Side-chain edits in a minibinder against an Aliiglaciecola STAS/SEC14 domain-containing protein

The binder covers a helical, largely hydrophobic surface of an Aliiglaciecola STAS/SEC14 domain-containing protein, where methionine, leucine and phenylalanine side chains lie among acidic and polar ones. It is a 71-residue minibinder that meets this surface with two helices. All structures and outcomes are computed predictions, and nothing is measured in a laboratory.

Target sequence: MSYRITVKDNLLHLQYIGYVNGLQVMQVINDPGFLPNLKKVDRAIFDFSNTDEVDLSFEEVKSFGTLGMVESNFIDSLHIIIILSSEAGRARAQHYVDATGTGKWKFDLVLTMQEAMQCFEK

Starting binder: NEEEELTEEQKKRKKQIEEAFGPAIKIYGRQFEDALQKAIENGSESSLEEAEELLEVVYGLIKLYEVFMNQ

A model of the two together, with the target as the first chain:
């Protein structure tokens, strides 16, 4: 299990790999390459497409969302695409979006990187 | 802080920070306690490693809380 953060072309790509639980998500939130770089870009992809299992409770996901709401006070404009591991994860991802609760950030939930890039082309 | 009667906007922001970080620290603090208890009960190195990772997460949340509260 692991994650990778890369920044290129005004885009932060956060990719989770393998097994993901709340510990990995919190490690990302605390990673010094995450929030400082998120402040510098207009676009982000939270990419779960290369995961084997996503073990996140709805209580944990709500917490990630409310942390996101706090972060949005300091990042005024951001388009975030979440690439789902499967359609089954849509409700969980939507719960994160709802808990973030900000009108400043735009979210799209997709199944592939191709769909994600298409969201940015509009 | 001292200048330092907080505006209504600042009060709302600080409350939002507390309401986000409190529950997050509670969730991962409990996971830390559980991992530590398992390490005590079974002496396993893997339970101790999990506890150490969770402690680092909780500490990181406290540091982020301080960062946001001092904005």
């Amino acid at each position: 299990m692991s994650y990778r953060i890369t920044v290129k072309d005004n885009l932060l790509h956060l990719q989770y790999i393998g097994y993901v639980n709340g510990l990995q998500v919190m490690q990302v939130i605390n990673d010094p390459g995450f929030l400082p770089n998120l402040k510098k870009v207009d676009r982000a992809i939270f990419d779960f497409s290369n995961t084997d299992e996503v073990d996140l409770s709805f209580e944990e996901v709500k917490s990630f969302g409310t942390l996101g709401m706090v972060e949005s006070n300091f990042i005024d404009s951001l388009h975030i695409i979440i690439i789902l591991s499967s359609e089954a994860g849509r409700a969980r991802a939507q719960h994160y979006v709802d808990a973030t609760g900000t009108g400043k950030w735009k979210f799209d939930l997709v199944l592939t990187m191709q769909e994600a890039m298409q969201c940015f082309e509009k | 802080n001292e200048e330092e009667e907080l505006t209504e906007e600042q009060k709302k922001r600080k409350k939002q920070i507390e309401e986000a970080f409190g529950p997050a620290i509670k969730i991962y603090g409990r996971q830390f306690e559980d991992a530590l208890q398992k390490a005590i009960e079974n002496g396993s190195e893997s339970s101790l490693e999990e506890a150490e990772e969770l402690l680092e997460v909780v500490y990181g949340l406290i540091k982020l809380y301080e960062v946001f509260m001092n904005q």

Each design is made from, and compared with, the incumbent, meaning the best design so far. Edits always refer to binder residues.

(1) I17F replaces an isoleucine in the first helix that rests against target V70. The design ranks far worse. The model cannot place the binder with confidence, so the new contacts are unknown. A rigid aromatic ring is probably too bulky for the space beside V70, and the starting binder remains the incumbent.

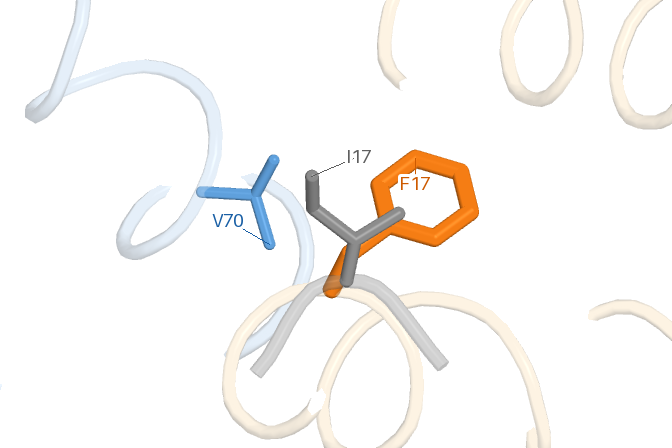
I17F beside target V70, overlaid on the earlier pose, with the old side chain gray, the new one orange and target residues blue. Only one of the repeated predictions is pictured each time, with dashes for its possible hydrogen bonds; the text follows the consensus of the predictions, so the two can differ.

(2) R13K/Y28F alters two positions in the first helix. R13 grazes target N73 and F74, while Y28 lies against target G22, M26, E60 and F64 and hydrogen-bonds to E60. Predicted affinity rises sharply, and this design becomes the incumbent. K13 only brushes N73, and F28 keeps G22, M26 and F64 but no longer engages E60. A ring without a hydroxyl may suit this mostly nonpolar site better, although the effects of the two edits cannot be separated.

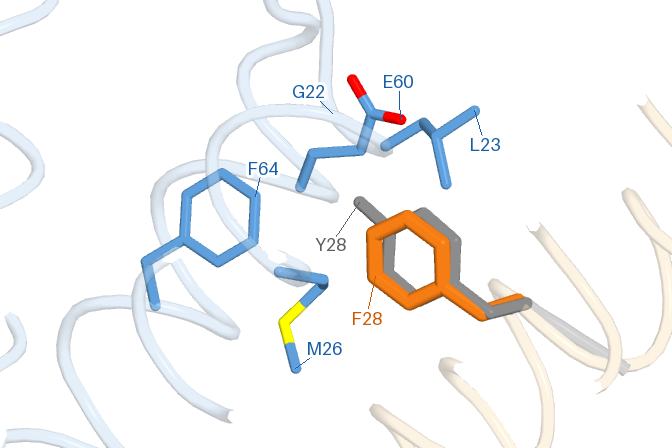
Y28F among target G22, L23, M26, E60 and F64.

(3) I27L/L61I swaps isomers at two sites: I27 in the first helix contacts target E59, and L61 in the second contacts target M26. The result is expected to be a much weaker binder and is set aside. No reliable pose emerges. Since both edits preserve size and hydrophobicity, branching probably matters at one or both positions.

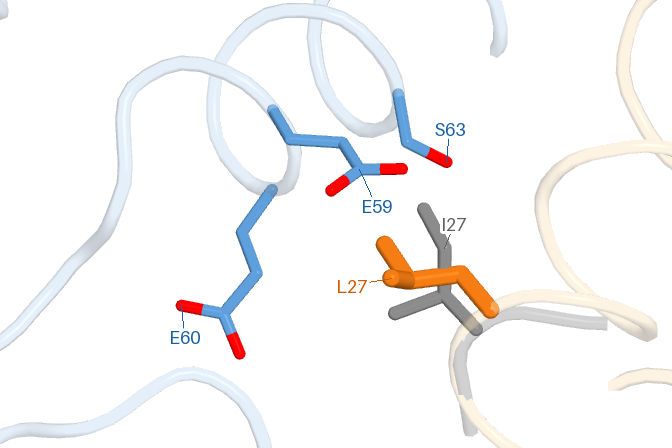
I27L near target E59, E60 and S63.

(4) V57S changes a second-helix valine whose side chain touches target L23 and M26 and whose backbone hydrogen-bonds to target N30. Predicted affinity falls, so V57 stays. The serine keeps the backbone bond but loses both hydrophobic contacts, which suggests that it is too small and polar to cover this patch.

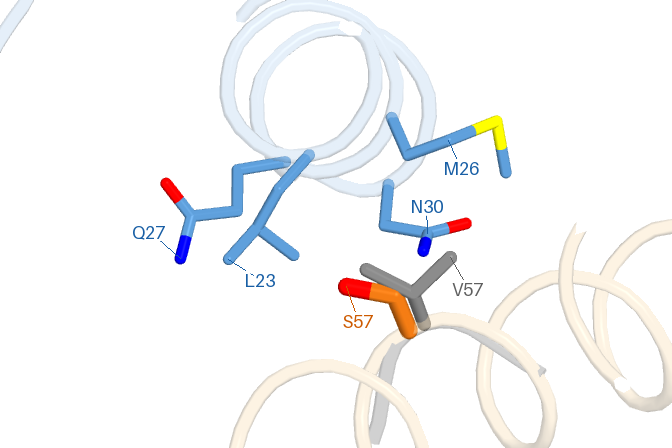
V57S with target L23, M26, Q27 and N30.

(5) F28A/L61Y edits two residues that share target M26, with F28 also touching target G22 and F64. This design ranks far below the incumbent, and its placement is uncertain. Alanine may leave a cavity where the ring sat, and tyrosine may crowd the space beside M26. Either could account for the loss.

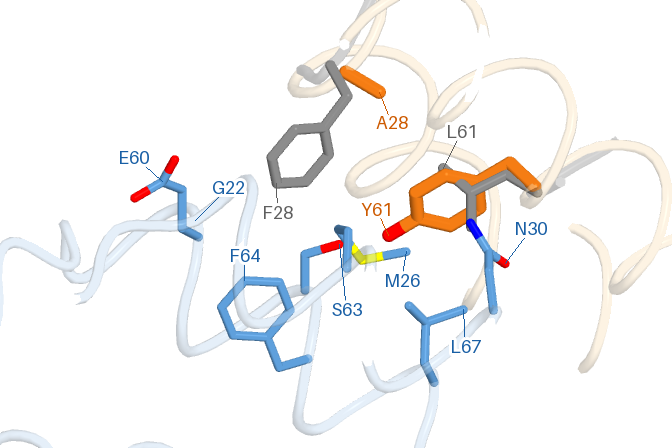
F28A/L61Y overlaid on the earlier pose, with target G22, M26, N30, E60, S63, F64 and L67.

(6) Q16M/G60Y involves one residue from each helix. In the incumbent, Q16 leans on target M69 and hydrogen-bonds to target N73, while binder G60 just reaches target N30. Predicted affinity drops steeply, and neither edit is kept. There is no dependable model of the complex, but methionine lacks the amide that bonds to N73, and tyrosine may not fit where glycine needs no side-chain room.

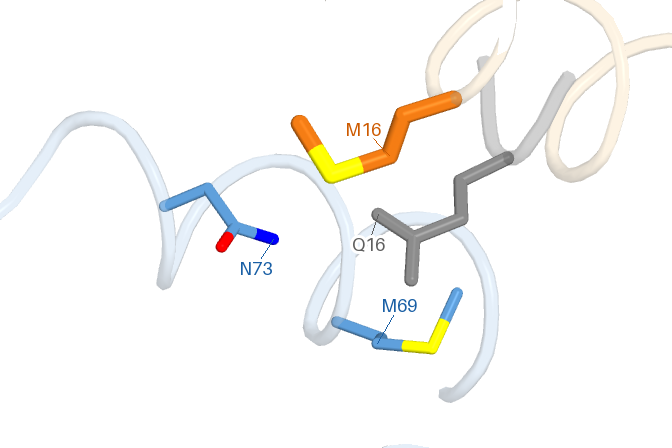
Q16M next to target M69 and N73.

(7) K63R exchanges one basic residue for another at a second-helix position that has no consistent contact with the target. The ranking is essentially unchanged, and the incumbent stands. Arginine finds no lasting partner either, as might be expected of a charge-preserving edit outside the interface.

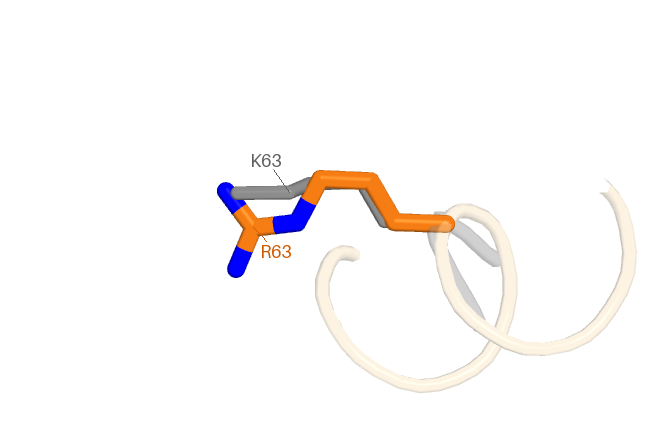
K63R, with no target residue close enough to be drawn.

(8) G60D/L61S alters neighbors in the second helix, the glycine that skims target N30 and the leucine that meets target M26. A much weaker binder is predicted, so both edits are dropped. The model settles on no convincing arrangement. Serine probably gives up the hydrophobic contact with M26, while aspartate adds bulk and a charge that would be costly to bury.

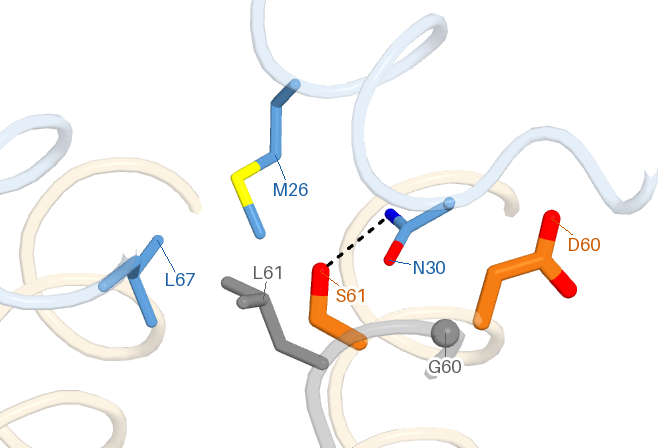
G60D/L61S near target M26, N30 and L67.

(9) F21Y/I27M changes two first-helix residues, with F21 resting on target L67 and I27 on target E59. The design ranks worse and is not carried forward. Y21 retains L67 and adds V70, while M27 retains E59 and adds E60, so the contacts do not explain the decline. A hydroxyl among nonpolar groups, or the greater flexibility of methionine, might be responsible.

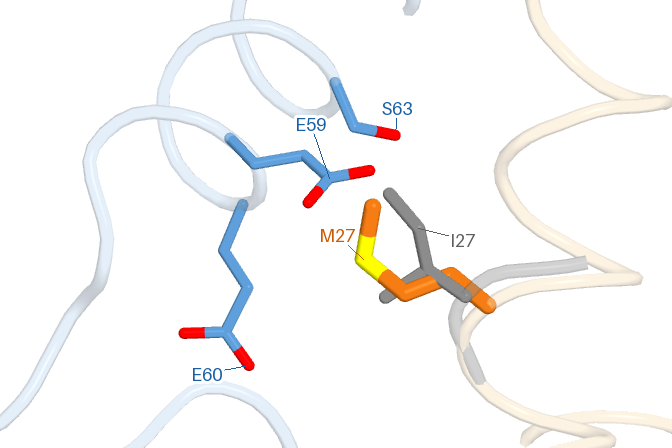
I27M beside target E59, E60 and S63.

(10) F28I is a single edit to the residue lying against target G22, M26 and F64. Predicted affinity falls a long way, and F28 is retained. The binder has no trustworthy pose. Isoleucine is also hydrophobic, so the site seems to need the reach and flat face of a ring, a reading that also fits the alanine in design 5.

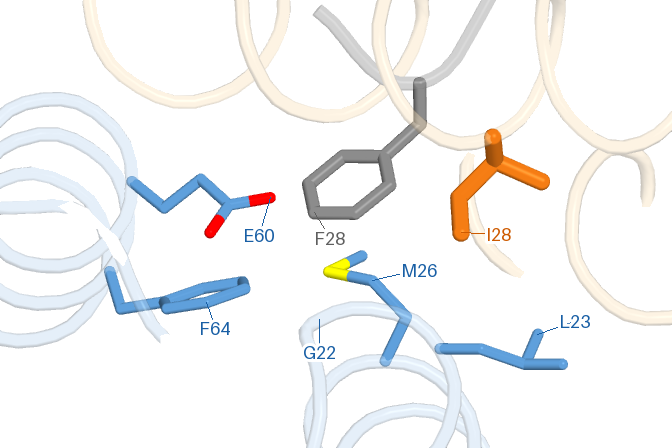
F28I among target G22, L23, M26, E60 and F64.

(11) Q31L/L61F replaces a glutamine that hydrogen-bonds to target E60, together with the leucine on target M26. Against the incumbent, the design ranks much worse, and the model is unsure where it sits. Leucine cannot donate a hydrogen bond to the E60 carboxylate, and phenylalanine may overfill position 61. Isoleucine, tyrosine, serine and phenylalanine at 61 all appear in much poorer designs, but always alongside another edit.

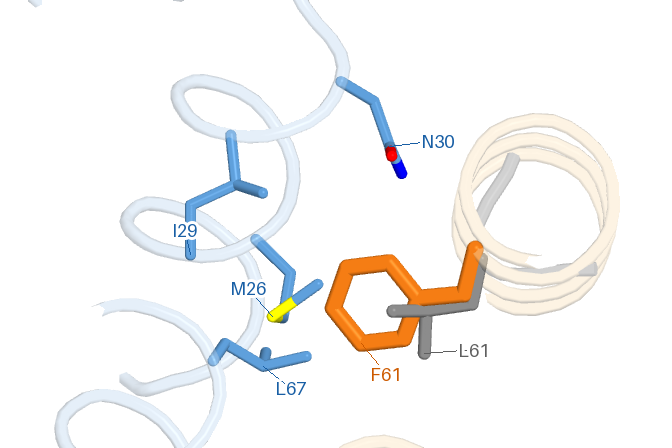
L61F overlaid on the earlier pose, with target M26, I29, N30 and L67.

(12) A24H/Q71M edits a first-helix alanine in light contact with target S63 and L67, and the C-terminal glutamine, which lies on target F74. This is expected to be a far weaker binder and is discarded. Its binding mode is unresolved. A histidine ring could hold the first helix away from the target, though Q71M may also contribute.

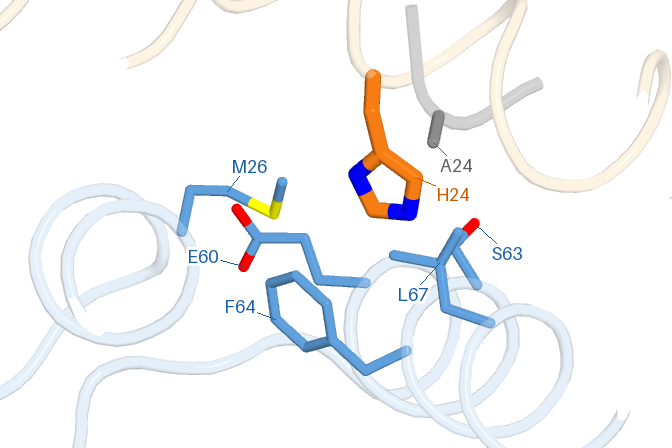
A24H with target M26, E60, S63, F64 and L67.

(13) Q16A/F21L shortens two first-helix side chains: Q16, which contacts target M69 and N73, and F21, which contacts target L67. Predicted affinity is greatly reduced, leaving the incumbent in place. A16 loses both partners and only grazes V70, whereas L21 still meets L67. Elsewhere, binder I17 loses target V70 and binder V57 loses its backbone bond to target N30, while binder I27 and F68 gain contacts with target E60 and E71, respectively. These scattered changes suggest that the whole binder shifts when the two side chains shrink.

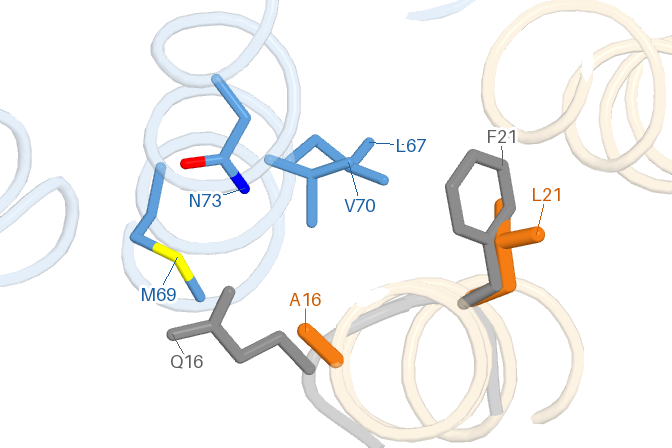
Q16A/F21L with target L67, M69, V70 and N73.

(14) K13I revisits the first-helix position where lysine makes only glancing contact with target N73. The design ranks better and takes over as the incumbent. I13 sits against both N73 and F74. A compact nonpolar side chain probably covers the F74 ring more effectively than a flexible, charged one that favors water.

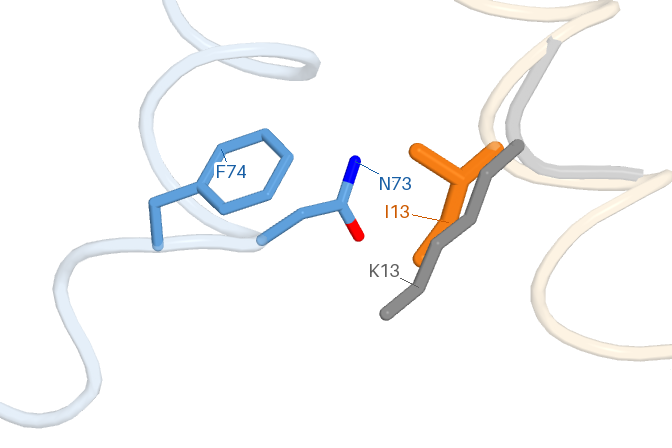
K13I next to target N73 and F74.

(15) I17T changes the isoleucine on target V70 to a smaller, more polar residue. Predicted affinity holds about level, and I17 is kept. Threonine, which is also β-branched, maintains the V70 contact. Taken with design 1, this suggests that the position accepts some polarity more readily than added bulk.

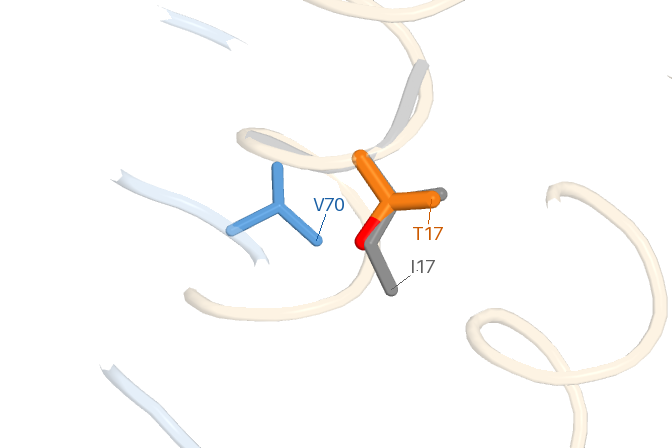
I17T beside target V70.

(16) E53Q removes the charge from a second-helix glutamate lying against target L23. The design ranks about the same as the incumbent and is not adopted. Q53 still touches L23, so the contact probably relies on the methylene groups common to both residues.

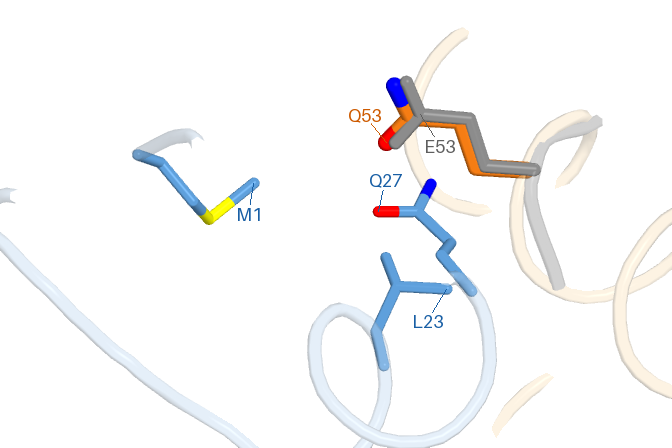
E53Q with target M1, L23 and Q27.

The best design overall is design 14, which differs from the starting binder by R13I/Y28F. It ranks far better than the start, and its interface is predicted with confidence.

Final binder: NEEEELTEEQKKIKKQIEEAFGPAIKIFGRQFEDALQKAIENGSESSLEEAEELLEVVYGLIKLYEVFMNQ

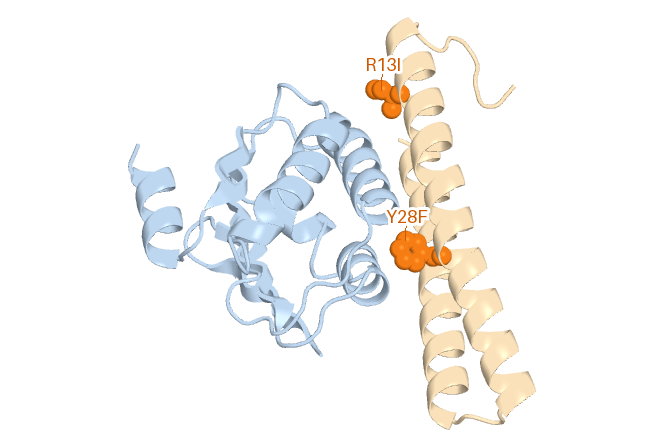
The final complex, with the target pale blue, the binder pale orange and side chains that differ from the start as orange spheres.

Against this target, the predictions favor close-fitting hydrophobic cover of two patches. Around target L23, M26 and F64, the binder does best with an aromatic ring at 28, phenylalanine in the top design, and a nonpolar residue such as valine at 57. Leucine at 61 is the safest choice, although that evidence comes from paired edits. Around target L67, V70 and F74, the predictions favor isoleucine over lysine at 13 and a compact residue, isoleucine or threonine, at 17, with F21 retained. Binder A20, L54, L64, F68 and Q71 add further modelled contacts but are not tested individually.

Paired edits also argue, less firmly, for keeping binder I27, the small residues A24 and G60, and the glutamines at 16 and 31 that hydrogen-bond to target N73 and E60. Binder positions 53 and 63 tolerate the conservative edits tried. The changes to avoid are an aromatic ring at 17, loss of the ring at 28 and a small polar residue at 57, each of which lowers predicted affinity on its own.